# Side-chain replacements in a nanobody against the toxin RelE

The starting design is a 119-residue nanobody (VHH), modelled against a largely helical face of the addiction module toxin RelE from the Parcubacteria group.

Target sequence: MRKIFPTGTFCRDVKRIVRRKRDISALYEIIEYLRIGKDIRLTSRPHKLQGKYEGCWECHIESDWILVWEYEDGGIVLARTGSHADLFE

Starting nanobody: QVQLVESGGGLVQAGGSLRLSCGASGTTSNEFFVGWYRQASGKQRELVASIFRDTIIVYADSVKGRFTISRDNAKNTVYLQMNSLKPEDTAVYYCKAKRREGRGNYAYWGQGTQVTVSS

The two are predicted to dock like this:
């Protein structure tokens, strides 16, 4: 099991998702999979990012809804979540 | 077999407090998400508060500072403390849990508990 470290920016992003009335339980399902090391390749298409978020991974929660995280020693840092526009301009 | 049971609803005057409980049968700590939702008459169900394990807590803007979600893992129970209640908080309150069971994740809803706030 990995530790989960939400950033302040991630927490602010989640508030935006709640204001948009999206189902945050879907986000936490994917976070649980990451915590336990379950393979999400078939459902969420994880891949490494380049550029602004180099060193991070992204995956898809639902249509136009991305989770961005980074692996660090012993855990997972939750960096951002939201639409592509929210995260990349 | 998992059954969610909400309790603690009732009639209260504006400014009052209630504490809702959401308990699960089948005594395991596999619930990774618990959320409180509410549905007022004629409106869509909305998230009020949620907790991911013991680490990530989220509140709707309309209840922030007035409601507190907490978890008692020994009792496998999640609480919603509702303070400074307003007539606008009148709704049926539901809990939703997601848990891992074997290789799958399963969502469960309770039957709901009525909260009525009179002016």
């Amino acid at each position: 099991m990995r530790k989960i470290f939400p950033t302040g920016t991630f927490c602010r992003d989640v508030k935006r998702i709640v204001r948009r009335k999206r189902d945050i339980s879907a986000l936490y399902e994917i976070i649980e999979y990451l915590r336990i090391g379950k393979d999400i390749r078939l459902t969420s298409r994880p891949h490494k990012l380049q550029g602004k978020y180099e060193g991070c991974w992204e995956c898809h929660i639902e249509s136009d809804w991305i989770l961005v995280w980074e692996y660090e020693d012993g855990g997972i840092v939750l960096a951002r979540t939201g639409s592509h526009a929210d995260l990349f301009e | 077999q998992v059954q969610l049971v909400e309790s603690g609803g009732g009639l209260v005057q504006a400014g009052g407090s209630l504490r809702l409980s959401c308990g699960a049968s089948g005594t395991t700590s596999n619930e990774f998400f618990v959320g409180w939702y509410r549905q007022a008459s004629g409106k869509q169900r909305e998230l009020v508060a949620s907790i991911f394990r013991d680490t990530i807590i989220v509140y709707a803007d309309s209840v922030k500072g007035r409601f507190t979600i907490s978890r008692d893992n020994a009792k496998n129970t999640v609480y919603l403390q509702m303070n400074s209640l307003k007539p606008e908080d009148t709704a049926v309150y539901y809990c939703k849990a997601k848990r891992r069971e074997g290789r799958g994740n399963y969502a469960y809803w309770g039957q709901g508990t009525q909260v009525t706030v009179s002016s």

Residues are numbered sequentially along each chain, without an antibody numbering scheme. The nanobody's Phe32 and Phe33 in CDR1, with Phe52 and Ile56 in CDR2, gather around RelE's Tyr28. In CDR3, Lys96, Lys98 and Arg100 form salt bridges with the target's Asp23, Glu29 and Glu32, respectively. The framework also takes part, laying Leu47 against RelE's Val18 and Ile24.

The structures, and every verdict on whether a change strengthens, weakens or maintains binding, come from computation rather than measurement. Each mutant is made from and compared with the baseline, the best design up to that point.

## T55I

Thr55 in CDR2 has no steady contact with RelE. What happens when isoleucine takes its place?

Predicted affinity is higher, and this mutant becomes the baseline. Ile55 rests against the target's Ile4 and Pro6. Exchanging a hydroxyl for more hydrocarbon probably lets the loop cover this nonpolar patch.

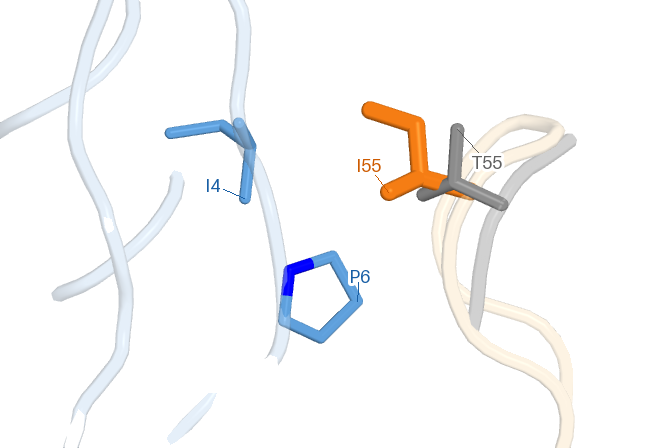
T55I beside RelE's Ile4 and Pro6, with the old side chain in gray, the new one in orange and target residues in blue. In every panel, a dashed line is a polar contact in that particular model; the text follows the consensus of the predictions, so the two can differ.

## R100H

The nanobody's Arg100 lies against RelE's Glu32 and Ile36, forming a salt bridge with the glutamate but sitting near the target's positively charged Arg35. How does histidine fare here?

Predicted affinity is about the same, so the baseline stands. His100 hydrogen-bonds to RelE's Glu32 and touches both it and Tyr33. The new contacts and reduced repulsion may offset the lost salt bridge.

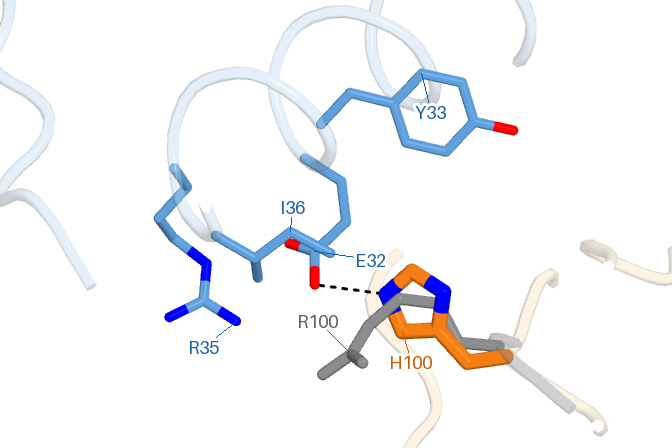
R100H with the target's Glu32, Tyr33, Arg35 and Ile36.

## K98Y

Lys98 in CDR3 touches RelE's Ser25 and pairs with its Glu29. What does a tyrosine do in this spot?

The replacement is computed to be unfavorable and is dropped. Tyr98 contacts both target residues, without the salt bridge. Elsewhere, the nanobody's Tyr37 gains a hydrogen bond to RelE's Asp23, but Phe32 loses the target's Tyr28 and Arg100 loses its bridge to Glu32. The bulky ring may be shifting the neighboring loops.

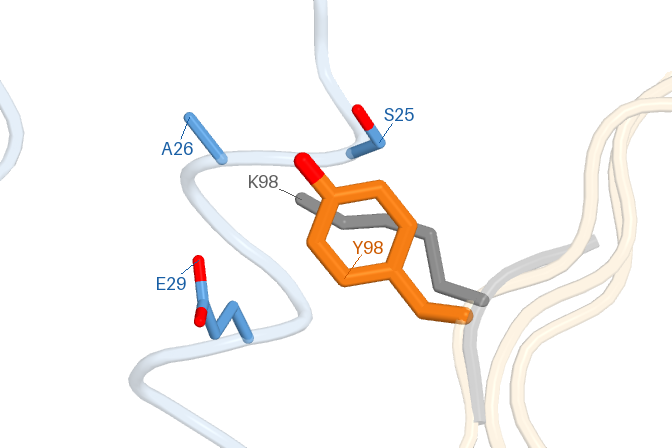
K98Y next to RelE's Ser25, Ala26 and Glu29.

## F32N

The nanobody's Phe32 lies across the target's Tyr28, Glu29 and Glu32. What follows from changing it to asparagine?

This is predicted to weaken binding greatly, and Phe32 stays. The mutant cannot be placed on RelE with confidence, so its contacts are unknown. A small polar amide probably cannot replace the broad surface that the ring lays on the helix.

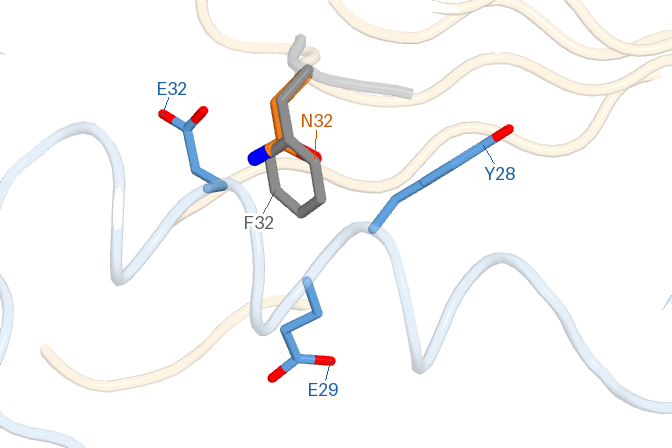
F32N with RelE's Tyr28, Glu29 and Glu32.

## K98M

How does the design respond when its Lys98, which meets RelE's Ser25 and forms a salt bridge with Glu29, becomes methionine?

The change is computed to be roughly neutral and is not adopted. Met98 nestles against the same target residues. This suggests that the salt bridge is dispensable, and that tyrosine's difficulty comes from its shape, since methionine is also uncharged but is slender and flexible like lysine.

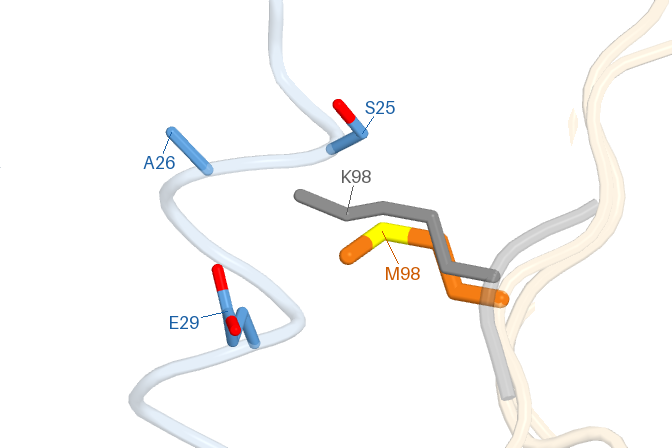
K98M beside the target's Ser25, Ala26 and Glu29.

## R53D

Arg53 in CDR2 forms a salt bridge with RelE's Glu32 and leans on its Arg35, despite their like charges. What is the effect of reversing the charge with aspartate?

Predicted affinity is lower, and the baseline keeps arginine. Asp53 pairs with the target's Arg35, and the nanobody's Lys98 gains hydrogen bonds to RelE's Ser25. These gains apparently do not repay losing the bridge to Glu32 and bringing a negative charge near that glutamate.

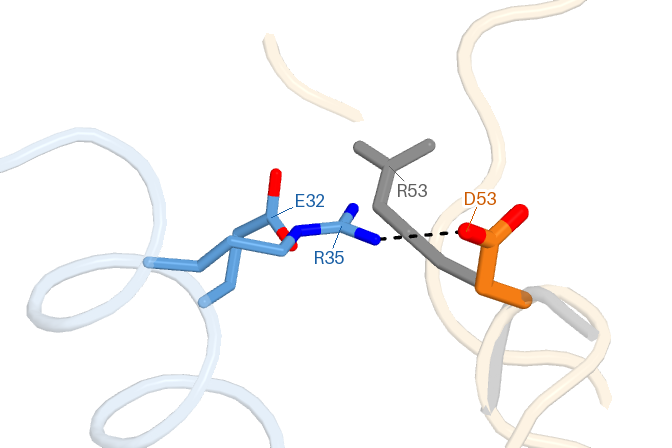
R53D with RelE's Glu32 and Arg35.

## F52I

The nanobody's Phe52 sits against the target's Tyr28, Ile31 and Glu32. How does isoleucine, another hydrophobic residue, compare?

It is computed to be highly unfavorable and is discarded. No reliable binding arrangement emerges. Hydrophobicity alone seems insufficient, perhaps because a shorter, branched side chain lacks the ring's reach and flat face.

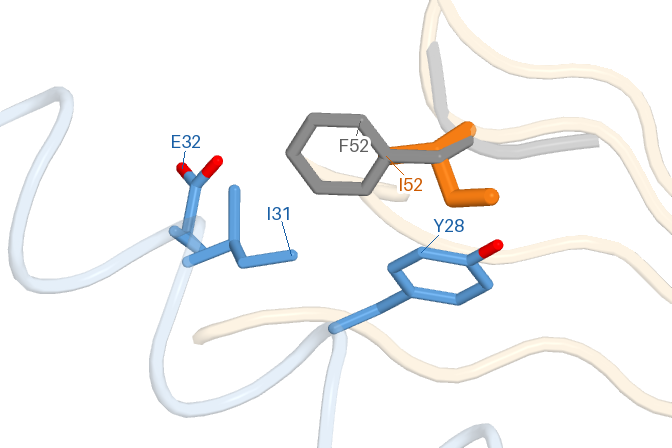
F52I near the target's Tyr28, Ile31 and Glu32.

## V58Y

In the baseline, Val58 of CDR2 touches RelE's Val14. What comes of putting the much larger tyrosine here?

The replacement is predicted to strengthen binding and joins T55I in the baseline. Tyr58 lies against the target's Lys15 and Val18, and the nanobody's Asp61 gains a salt bridge to that lysine. The ring plausibly covers more of the helix and helps position Lys15 for pairing.

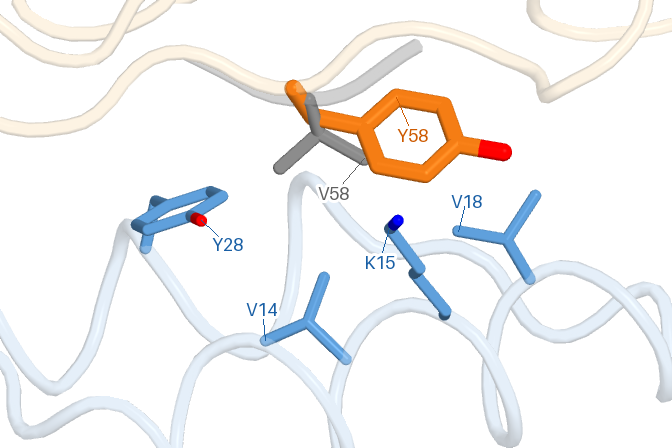
V58Y with RelE's Val14, Lys15, Val18 and Tyr28.

## F52Y

Tyrosine adds a hydroxyl to the nanobody's Phe52, whose ring contacts RelE's Tyr28, Ile31 and Glu32. How does the prediction respond?

Predicted affinity is essentially unchanged, and the baseline remains T55I/V58Y. Tyr52 keeps the ring's contacts and hydrogen-bonds to the target's Glu32, while the nanobody's Ile55 picks up contact with RelE's Pro6 again. The hydrogen bond may gain little because its partners must give up water to form it.

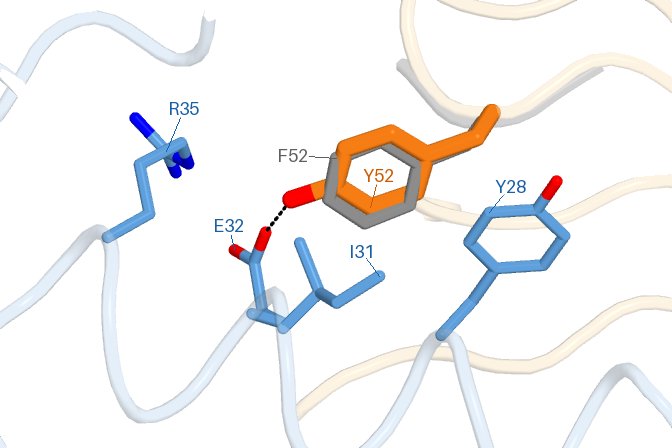
F52Y beside the target's Tyr28, Ile31, Glu32 and Arg35.

## F33T/Y58V

The nanobody's Phe33 covers RelE's Ile24, Ser25 and Tyr28, while Tyr58 meets the target's Lys15 and Val18. What if the first becomes threonine and the second returns to valine?

The pair is predicted to weaken binding and is not kept. Thr33 makes no lasting contact, and Val58 touches RelE's Val14 and Val18. The nanobody's Val34 now meets the target's Ser25 and Tyr28, and its Ser50 hydrogen-bonds to that tyrosine. However, Phe32 loses RelE's Glu29, and Asp61 loses its bridge to Lys15. Removing either ring could contribute, and their effects cannot be separated here.

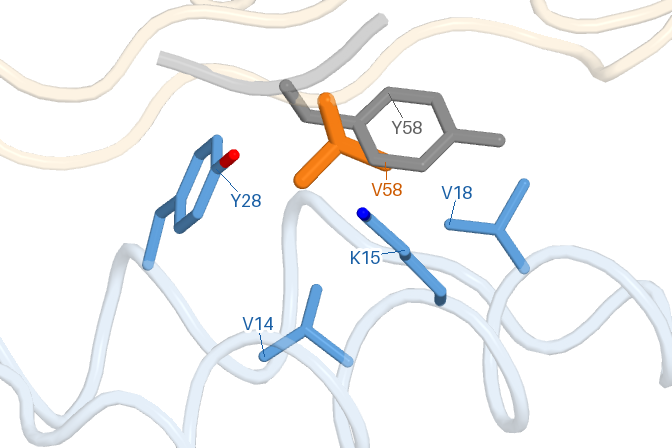
The Y58V replacement with RelE's Val14, Lys15, Val18 and Tyr28.

## R103L

Arg103 in CDR3 makes a backbone hydrogen bond to RelE's Lys38. What does switching its side chain to leucine do?

Predicted affinity is far lower, so Arg103 remains. Leu103 preserves the backbone hydrogen bond, and the contacts do not explain the drop.

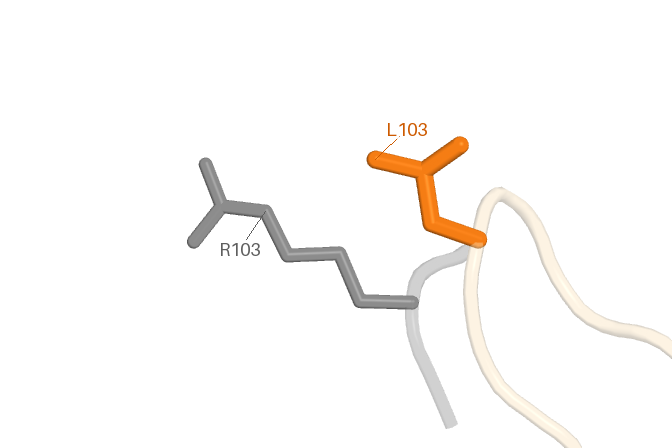
R103L, with no target residue near enough to be drawn.

## F52Y/K98M

The nanobody's Phe52 touches RelE's Tyr28, Ile31 and Glu32, and Lys98 engages the target's Ser25 and Glu29. What happens when tyrosine and methionine, each about neutral alone, arrive together?

The combination is computed to be favorable, making F52Y/T55I/V58Y/K98M the baseline. Tyr52 retains the ring contacts and adds its hydrogen bond to RelE's Glu32, Met98 rests on the target's Ser25 and Glu29, and Ile55 regains the target's Pro6. Small benefits may be adding up, but the credit belongs to the pair.

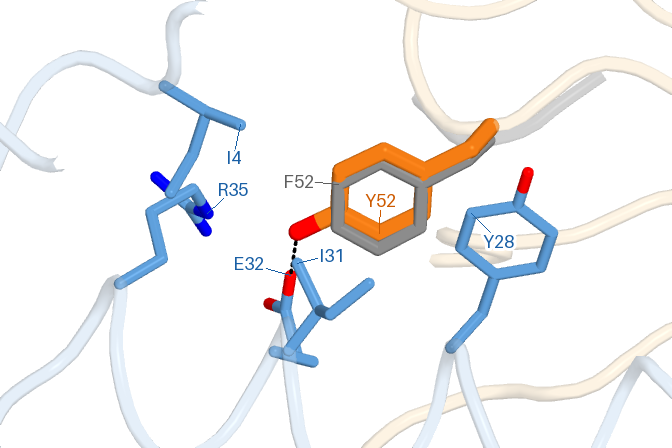
The F52Y replacement with RelE's Ile4, Tyr28, Ile31, Glu32 and Arg35.

## R103L on the current baseline

The nanobody's Arg103 still has its backbone hydrogen bond to RelE's Lys38. How does leucine fare with Tyr52 and Met98 in place?

Predicted affinity holds about level, and the baseline is unchanged. Leu103 only grazes the target's Lys38. The contacts do not reveal why the earlier penalty disappears, so neither result should be generalized to other backgrounds.

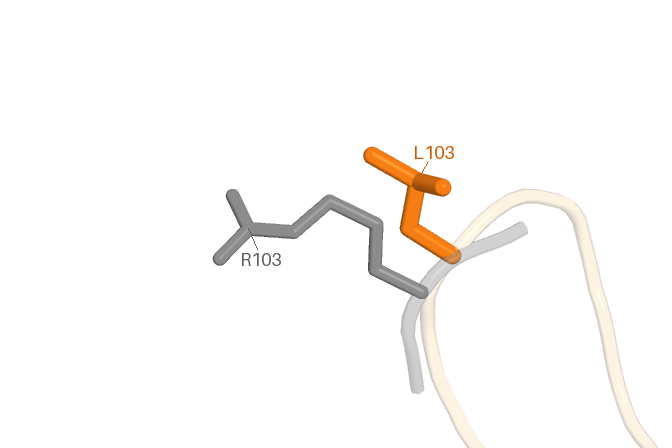
R103L in close-up, with no RelE residue close enough to show.

## F33L

Phe33 in CDR1 lies on the target's Ile24, Ser25 and Tyr28. What results from trading its ring for leucine?

This is predicted to weaken binding sharply, and Phe33 is retained. The model finds no dependable placement for the mutant. As at position 52, an aliphatic side chain seems a poor substitute for an aromatic face beside RelE's Tyr28.

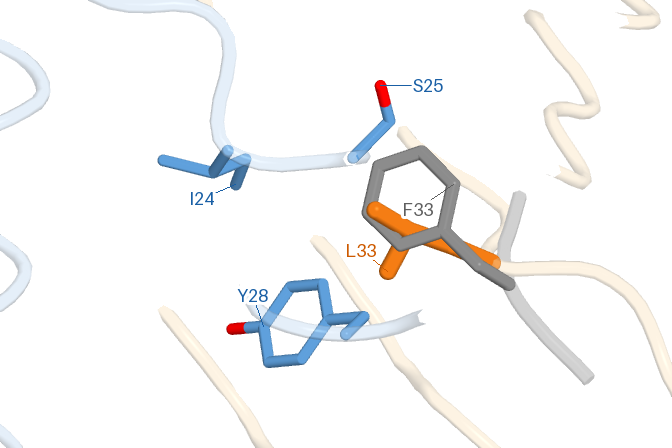
F33L next to RelE's Ile24, Ser25 and Tyr28.

## I56F

The nanobody's Ile56 contacts RelE's Pro6 and Tyr28. How does a phenylalanine perform there?

The replacement is computed to be strongly unfavorable and is set aside. Phe56 keeps those contacts and also reaches the target's Cys11 and Val14, but the nanobody's Arg100 loses its salt bridge to RelE's Glu32. The larger ring may alter how the whole nanobody sits, gaining local contact at a cost elsewhere.

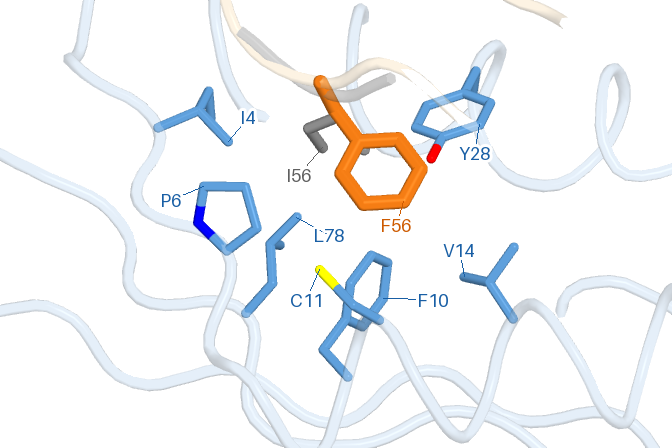
I56F among target residues including Pro6, Cys11, Val14 and Tyr28.

## F33L/R103L

The nanobody's Phe33 meets RelE's Ile24, Ser25 and Tyr28, and Arg103 has a backbone hydrogen bond to the target's Lys38. What if both become leucine?

Predicted affinity is much lower, and the baseline stands. Leu33 touches RelE's Ser25 and Tyr28 but not Ile24, while Leu103 keeps the backbone bond. The nanobody's Phe32 loses the target's Glu29, and Ile56 loses the target's Pro6 and Tyr28, with its neighbor Ile57 now meeting that tyrosine. F33L is the likelier cause, given how each replacement behaves alone on this baseline.

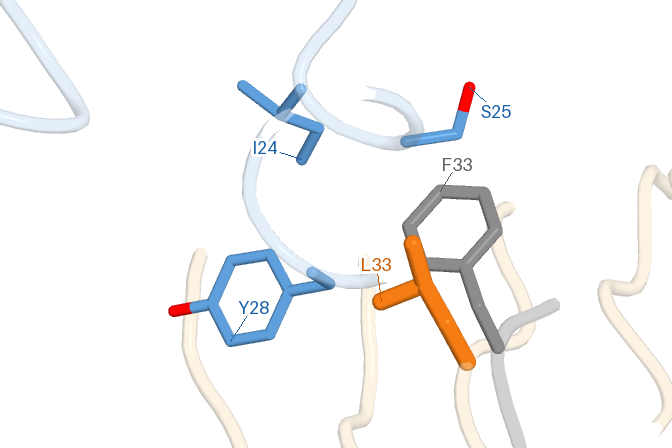
The F33L replacement with the target's Ile24, Ser25 and Tyr28.

## The resulting design

The best design overall is F52Y/T55I/V58Y/K98M. Its predicted affinity is far higher than that of the starting nanobody, and its interface is modelled with confidence.

Final nanobody: QVQLVESGGGLVQAGGSLRLSCGASGTTSNEFFVGWYRQASGKQRELVASIYRDIIIYYADSVKGRFTISRDNAKNTVYLQMNSLKPEDTAVYYCKAMRREGRGNYAYWGQGTQVTVSS

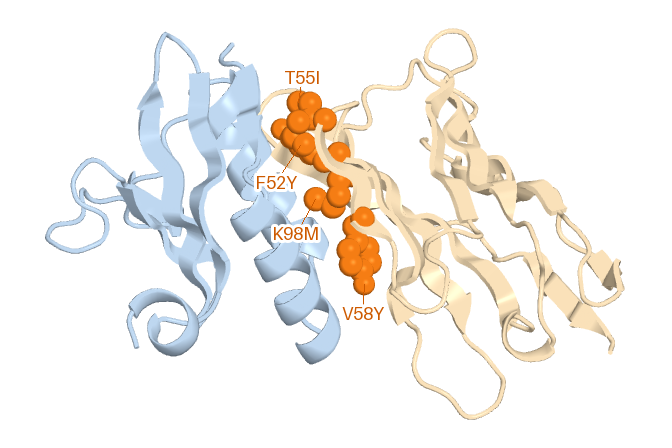
The final complex, with RelE in pale blue, the nanobody in pale orange and the side chains that differ from the start as orange spheres.

## What RelE wants from a binder

The predictions favor aromatic rings at binder positions 32, 33 and 52, surrounding RelE's Tyr28. Around this core, they favor isoleucine at 55 for the target's Ile4 and Pro6, isoleucine at 56, and tyrosine at 58 for the target's Lys15 and Val18.

Charge matters selectively. Near RelE's Glu32, binder position 53 does better with arginine than aspartate, while 100 accepts arginine or histidine. Position 98 suits a slim, flexible side chain, with methionine favored when paired with Tyr52. Arginine is the safer choice at 103, where leucine's effect varies.

The predictions argue against removing the core rings, even for other hydrophobic residues, and against adding bulky rings at 56 or 98, where new contacts come with the loss of established ones.